Client: The target is a bacterial cytoplasmic protein.

Target sequence: MIVGIIRLRVKLPESHSLKGKRRVVKSLIGQVRSHFNVAISEIALNDVWQRAEIGISAIGNSHPIMNSVLDKIMEFIERTYLVEIIDTDIEIIHMGK

Starting minibinder sequence: SKESDRAIVSLILQLIPQFAPYFPELNKLHDELADLHKKDKLTAEEQKGYLEKYLANIPDGNKELKDAVKAIIRANKFFMRQ

Co-folded model of the target and the binder:
């Protein structure tokens, strides 16, 4: 069994208020959650108007499939055009055996 | 920040149920942590400590459950890094 975890740092260049940023981030999280069976939350930079840090995690049984799922999540996020991904940090945990 | 801590706790609370089909014991753990989180008193560090105590009480013969909890702890640590 495998756990895939991502930390994304994103930019929201058109956000000009904290309220507006939070609405966009909430919308992004909702869209990801509706298309992928993943845990997802904004985990840092919560008070920064034009940046957010998003945590994502999933479990699976296949390393190649996990890599594909994580890539598809990041591609999906880019295709929303809500945010620009500026940095990623990924860890894959192989459980047992 | 307090909001960041709550988000990390929430993220781990979303992860634990994904393990539950394979490790039904984790349903009770999830419910206990969710209750603490609902009371707004659980930091990401306190959640890690709770998970570590839970791990310490798993019998040595249940290696698969121990490995699952270790992975959850490692995920908690990962999201706490700046």
């Amino acid at each position: 069994m495998i756990v895939g975890i991502i930390r994304l740092r994103v930019k929201l260049p058109e956000s000009h208020s904290l309220k507006g940023k939070r609405r966009v981030v909430k919308s992004l999280i909702g869209q990801v959650r509706s298309h992928f069976n993943v845990a997802i939350s904004e985990i840092a930079l919560n008070d920064v108007w034009q940046r957010a840090e998003i945590g994502i995690s999933a479990i699976g049984n296949s390393h190649p499939i996990m890599n594909s799922v994580l890539d598809k999540i990041m591609e999906f996020i880019e295709r929303t055009y809500l945010v620009e991904i500026i940095d990623t940090d990924i860890e894959i945990i192989h459980m047992g055996k | 920040s307090k909001e960041s801590d709550r988000a990390i706790v929430s993220l781990i609370l979303q992860l634990i149920p994904q393990f539950a089909p394979y490790f039904p014991e984790l349903n009770k753990l999830h419910d206990e942590l969710a209750d603490l989180h609902k009371k707004d008193k659980l930091t990401a560090e306190e959640q890690k400590g709770y998970l570590e105590k839970y791990l310490a009480n798993i019998p040595d013969g249940n290696k698969e459950l121990k490995d699952a909890v270790k992975a959850i702890i490692r995920a908690n640590k990962f999201f706490m890094r700046q």

Consultant: All structures and binding effects here are computed predictions, not measurements.

Client: Is p.Leu15Lys, in the binder's first helix, good or bad for binding?

Consultant: Very bad, by prediction, so the starting design remains the current lead. Leu15 only grazes target Ala39, Ser57 and Ile59, yet with lysine no reliable complex emerges. A charge may be costly beside this largely nonpolar patch.

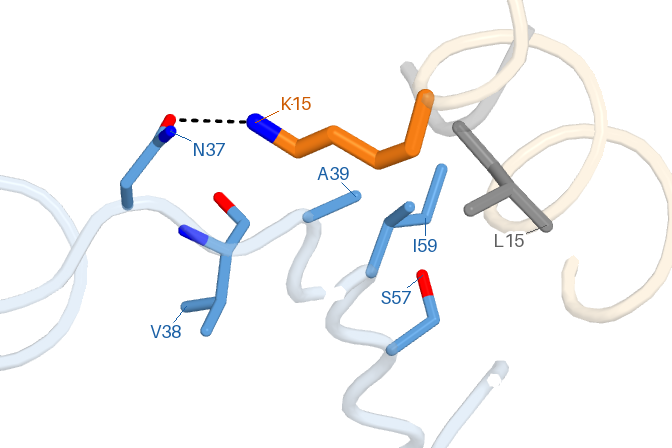
Binder p.Leu15Lys near target Ala39, Ser57 and Ile59, with the old side chain gray, the new one orange and target residues blue. Here and below, any dashes link polar atoms that lie close in one sampled model; the text follows the consensus of the predictions, so the two can differ.

Client: True or false: p.Leu15His would outperform the current lead.

Consultant: False; it is predicted to fall far short. Again the binder cannot be placed with confidence. Histidine's polar, rigid ring may fit poorly where leucine rests lightly against the target.

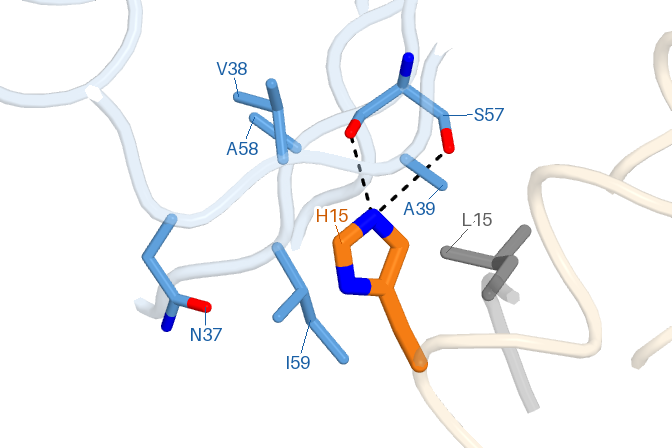
Binder p.Leu15His near target Ala39, Ser57 and Ile59.

Client: Does the p.Ala75Phe design, altered in the fourth helix, hold the target more tightly?

Consultant: Seemingly not; its predicted grip loosens greatly. Alanine just reaches target Ile5 and Ile93, while phenylalanine presses against both and Val3. However, binder Gln18 loses its hydrogen bond, and binder Phe78 and Phe79 lose some packing, suggesting that the ring wedges the surfaces apart.

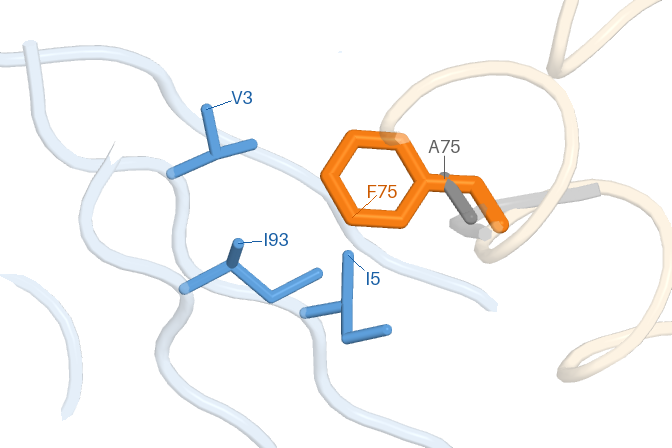
Binder p.Ala75Phe near target Val3, Ile5 and Ile93.

Client: True or false: with p.Phe79Gly, the binder no longer binds as well as the current lead.

Consultant: True, it is expected to bind far less well. Phe79, in the fourth helix, lies against target Ile5, Ile43, Gly55 and Ser57. Glycine yields no dependable bound structure, probably because it removes a hydrophobic anchor and may also loosen the helix.

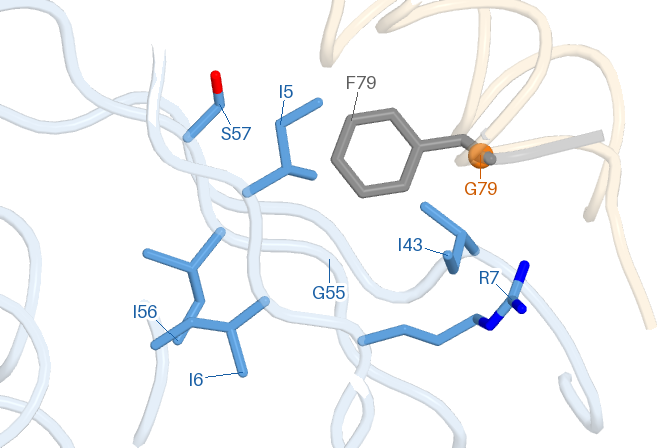
Binder p.Phe79Gly near target Ile5, Ile43, Gly55 and Ser57.

Client: Good or bad for binding: p.Phe79Tyr?

Consultant: Neither, in the predictions, so phenylalanine stays. Tyrosine still meets target Ile5, Ile43 and Gly55, trading Ser57 for hydrogen bonds to the backbone of Ile6 and Ile56. Those bonds may only repay the cost of taking its hydroxyl out of water.

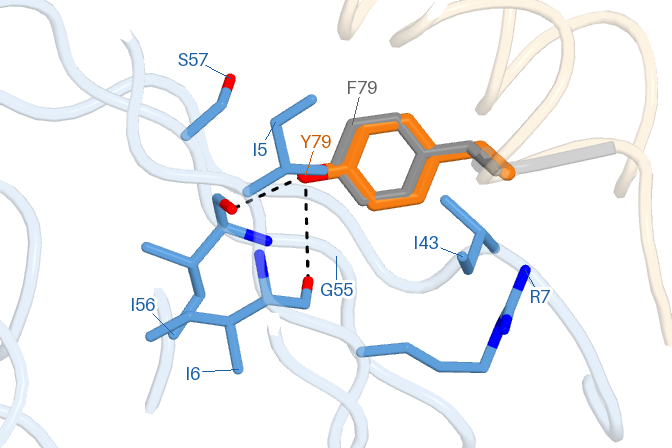
Binder p.Phe79Tyr near target Ile5, Ile6, Ile43 and Ile56.

Client: True or false: p.Leu11Lys, in the first helix, would outperform the current lead.

Consultant: False; predicted binding is much weaker. Leu11 covers target strand residues Ala39, Ile40, Ser41 and Gly55, whereas the lysine design finds no convincing placement. Burying a charge without a partner is the likely problem.

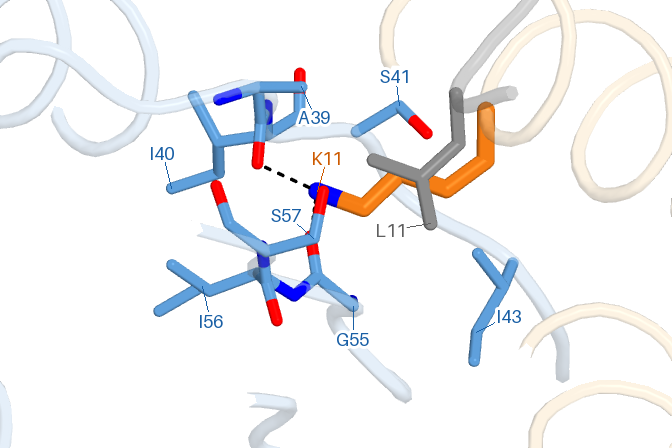
Binder p.Leu11Lys near target Ala39, Ile40, Ser41 and Gly55.

Client: Does p.Leu11Arg give a tighter hold?

Consultant: Seemingly not; the modelled hold is far looser. Its position is too uncertain to read contacts from, but arginine, like lysine, brings a charge to a spot that appears to need a hydrophobic side chain.

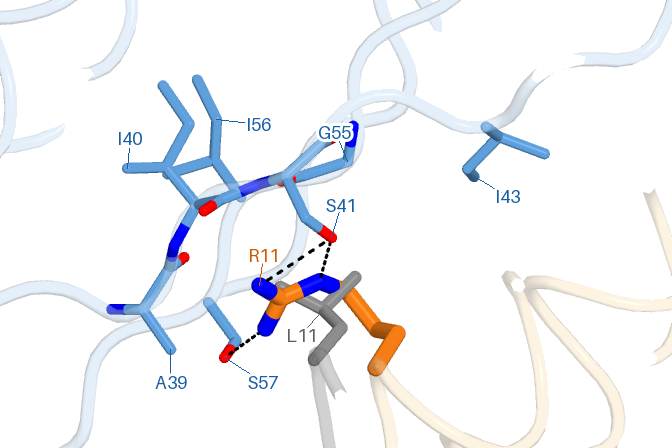
Binder p.Leu11Arg near target Ala39, Ile40, Ser41 and Gly55.

Client: True or false: with p.Gln18Leu, the binder no longer binds as well as the current lead.

Consultant: False; it is predicted to bind better, and becomes the current lead. This first-helix position gives up a hydrogen bond to the backbone of target Ile59, but keeps its packing there and adds Val38. Nonpolar contact seems worth more here than the polar bond.

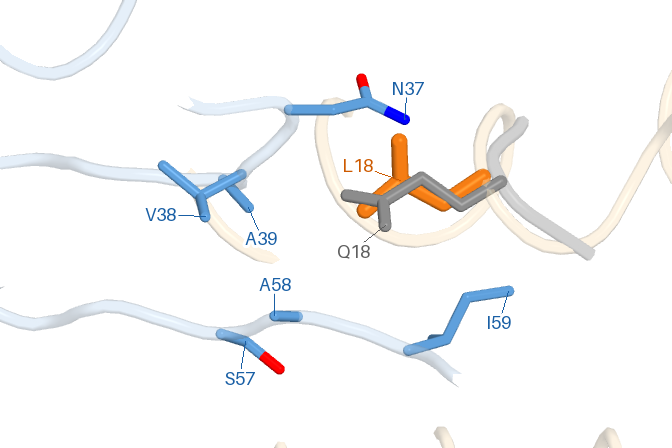
Binder p.Gln18Leu near target Val38 and Ile59.

Client: Is going on to p.Leu18Ile good or bad?

Consultant: Bad for predicted binding, so Leu18 stays. Isoleucine adds target Asn37 and Ala39 to Val38 and Ile59, while binder Phe19 loses target Met1. Branching close to the backbone may suit the helix less well; touching more residues does not guarantee a better fit.

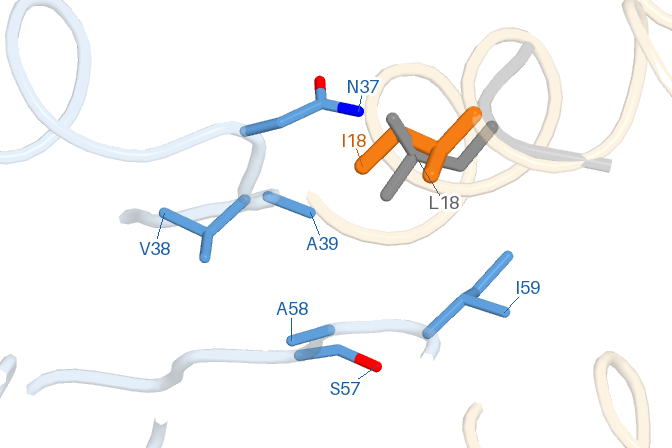
Binder p.Leu18Ile near target Asn37, Val38, Ala39 and Ile59.

Client: True or false: p.Asp67Asn would outperform the current lead.

Consultant: False; the predictions roughly tie, and Asp67 is kept. In the fourth helix, aspartate skims target Met95 and Gly96, and asparagine settles more closely against them. Neither the charge nor the closer contact appears to matter much.

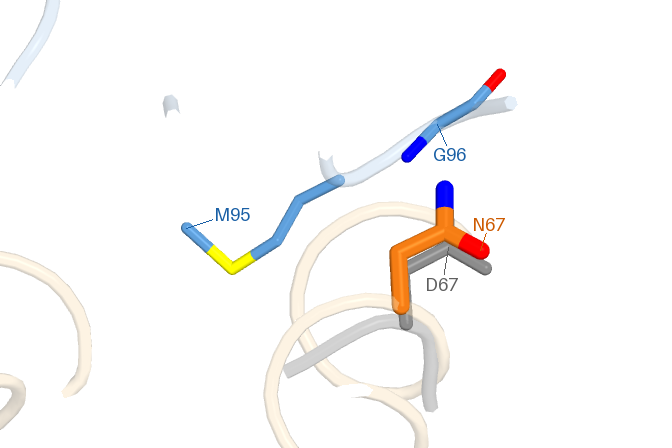
Binder p.Asp67Asn near target Met95 and Gly96.

Client: Does the p.Leu15Tyr design hold on more tightly?

Consultant: Seemingly not; its computed grip weakens sharply. In the current lead, Leu15 rests on target Ser57. Tyrosine adds Ala39, Ala58 and Ile59 and bonds to the Ala58 backbone, but binder Phe79 loses target Ser57. Together with lysine and histidine, this suggests a site intolerant of extra bulk or polarity.

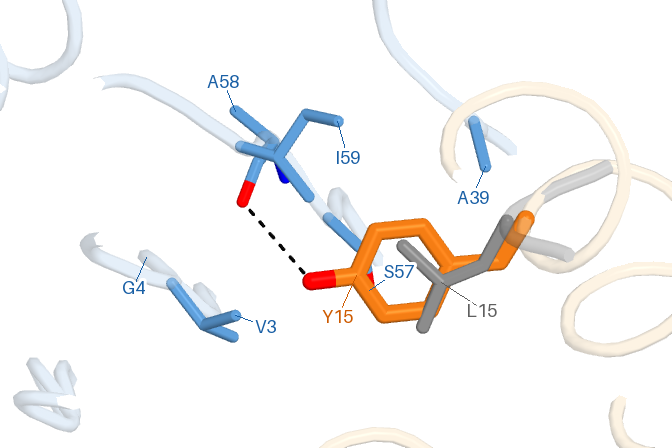
Binder p.Leu15Tyr near target Ala39, Ser57, Ala58 and Ile59.

Client: True or false: with p.Tyr22Ile, binding falls below that of the current lead.

Consultant: False; it is expected to bind about as well, and Tyr22 stays. This first-helix position keeps target Met1 but loses Ile59, and binder Phe79 loses target Ser57. The ring at position 22 therefore looks dispensable.

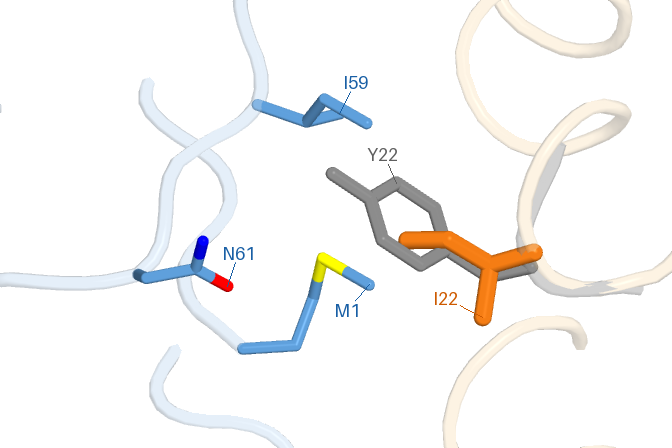
Binder p.Tyr22Ile near target Met1 and Ile59.

Client: Good or bad for binding: p.Phe79Gln?

Consultant: Bad, as modelled. Glutamine retains target Ile5 and Ile43 and makes hydrogen bonds with Ile6 and Arg7, but loses Gly55 and Ser57. Since tyrosine is tolerated and glycine is not, an aromatic ring filling this space seems to be what counts.

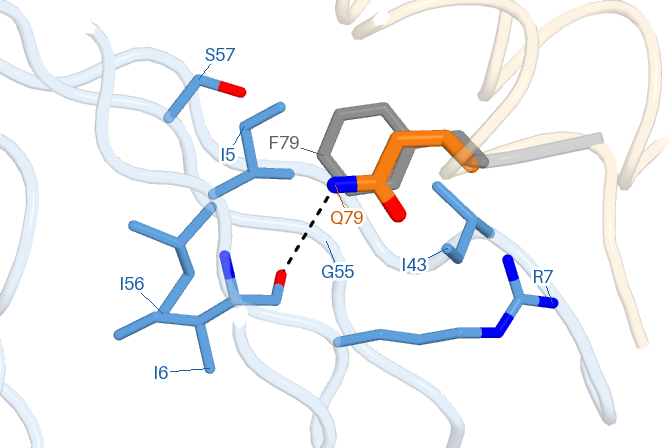
Binder p.Phe79Gln near target Ile5, Ile6, Arg7 and Ile43.

Client: True or false: p.Gln82Arg would beat the current lead.

Consultant: False; they are about level in predicted binding, so Gln82 remains. At the binder's tail, glutamine brushes target Ala44 and arginine brushes target Arg9. Such glancing contacts probably contribute little either way.

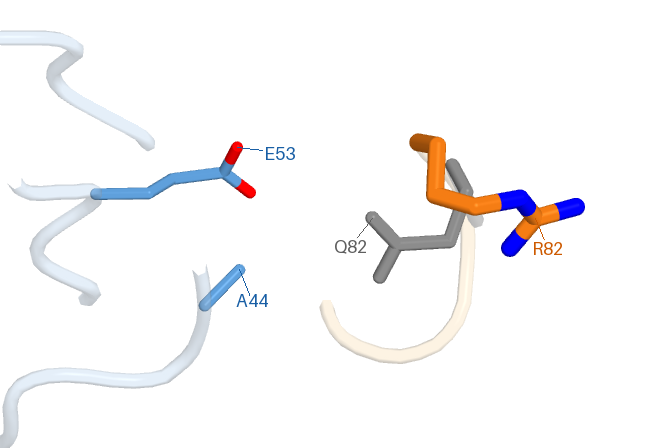
Binder p.Gln82Arg near target Ala44 and Glu53.

Client: Does p.Leu11Phe tighten the hold on the target?

Consultant: Seemingly yes; predicted binding improves, and this design, which keeps Leu18, becomes the current lead. The ring retains target Ala39, Ile40 and Gly55, leaves Ser41, and reaches Ile43, Ile56 and Ser57. Broader hydrophobic coverage apparently outweighs the loss of binder Glu3's salt bridge to target Arg22.

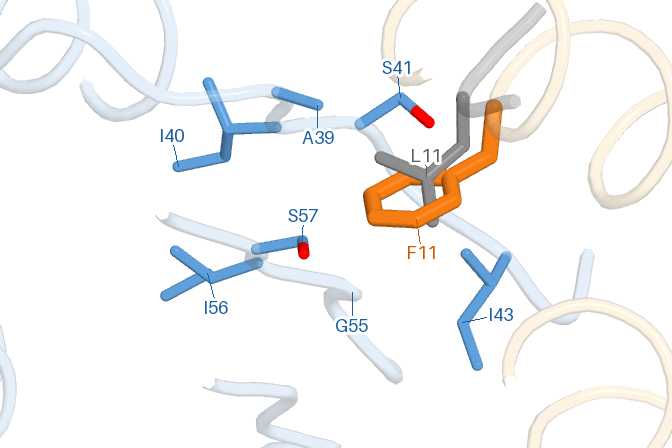
Binder p.Leu11Phe near target Ala39, Ile40, Ile43 and Ile56.

Client: True or false: with p.Ala71Ile, the binder no longer matches the current lead.

Consultant: True, it is predicted to bind much less well. Ala71, in the fourth helix, sits against target Met95. Isoleucine adds Val3 and Ile93, but binder Phe19 and Asp67 lose target Met95 and Gly96, respectively. The larger side chain may push the target's tail aside.

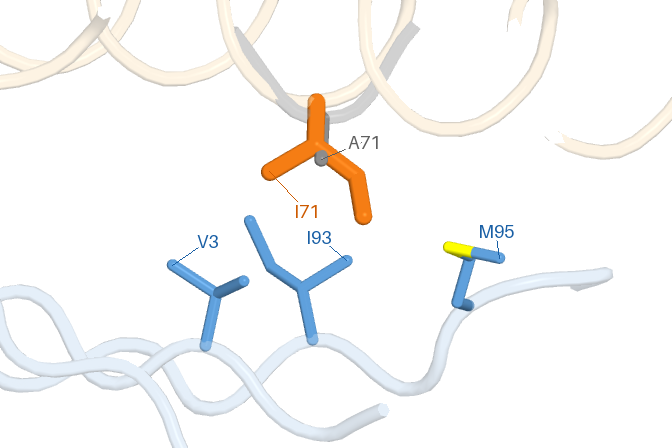
Binder p.Ala71Ile near target Val3, Ile93 and Met95.

Client: Is p.Arg81Gln, in the binder's terminal loop, good or bad?

Consultant: Bad, according to the prediction. The backbone hydrogen bond to target Arg7 survives, but neutral glutamine cannot keep the salt bridge to target Glu91. That charge pair is the likely loss, though binder Leu18 also slips off target Ala39.

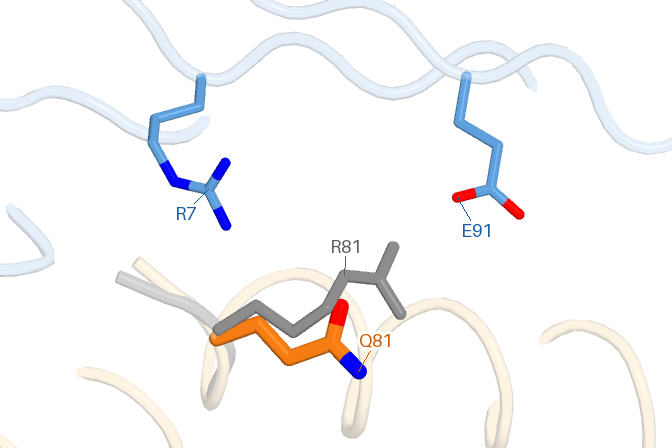
Binder p.Arg81Gln near target Arg7 and Glu91.

Client: True or false: p.Phe19Met would outperform the current lead.

Consultant: False; it is expected to underperform. From the first helix, Phe19 spans target Val3, Ile59 and Met95, and methionine loses Val3. A slim, flexible chain probably fills this hydrophobic patch less well than a ring.

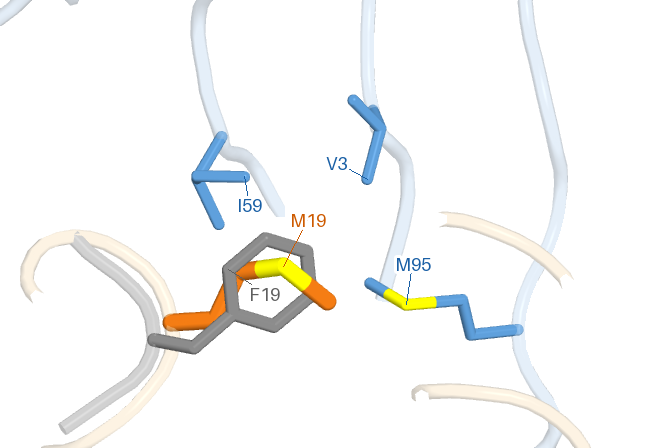
Binder p.Phe19Met near target Val3, Ile59 and Met95.

Client: Does the p.Ala75Val design hold on more tightly?

Consultant: Seemingly yes; its modelled grip strengthens, making it the current lead. Where alanine hardly meets target Ile5 and Ile93, valine nestles against Ile5. It appears to fill a small gap without the disruption that accompanies phenylalanine.

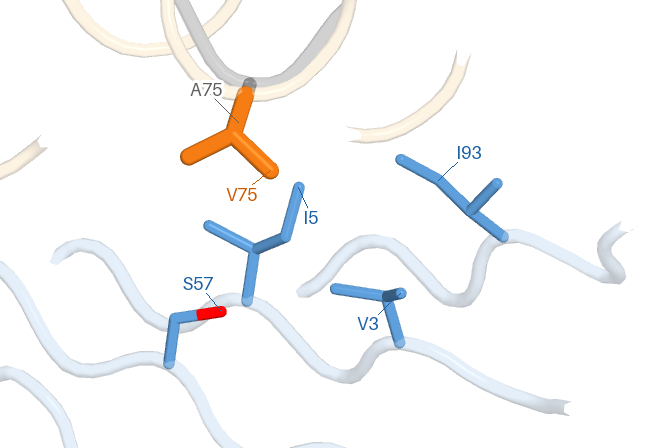
Binder p.Ala75Val near target Ile5 and Ile93.

Client: Which design is best overall?

Consultant: The one carrying p.Leu11Phe, p.Gln18Leu and p.Ala75Val. It is predicted to bind far better than the start, with a confidently modelled interface.

Its sequence: SKESDRAIVSFILQLIPLFAPYFPELNKLHDELADLHKKDKLTAEEQKGYLEKYLANIPDGNKELKDAVKAIIRVNKFFMRQ

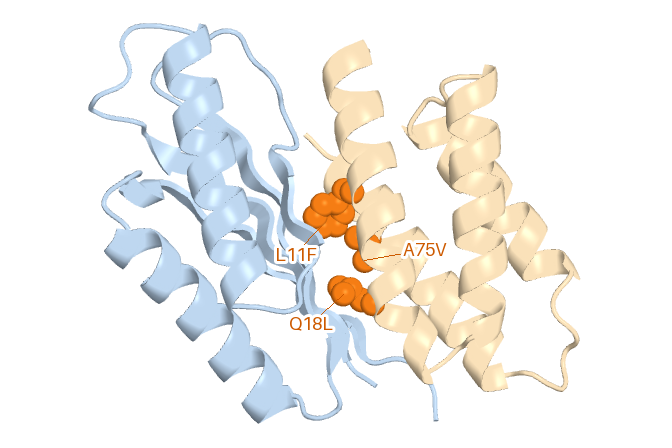
The whole final complex, with the target pale blue, the binder pale orange and side chains that differ from the start as orange spheres.

Client: What does this target want from a binder?

Consultant: The predictions favor hydrophobic side chains of well-matched size, laid across the target's strands by the binder's first and fourth helices. Aromatic rings suit binder position 11, over target Ala39, Ile40 and Ile43; position 19, against target Val3, Ile59 and Met95; and position 79, beside target Ile5 and Ile43. Elsewhere on the binder, they favor leucine at 15 and 18, a small alanine at 71, valine at 75, and arginine at 81 to pair with target Glu91. Binder positions 22, 67 and 82 tolerate the replacements tried.

They argue against positive charge at binder positions 11 and 15, excess bulk at 15, 71 and 75, and losing the rings at 19 and 79. Added contacts or hydrogen bonds are no assurance of stronger predicted binding, especially when neighboring side chains lose their fit.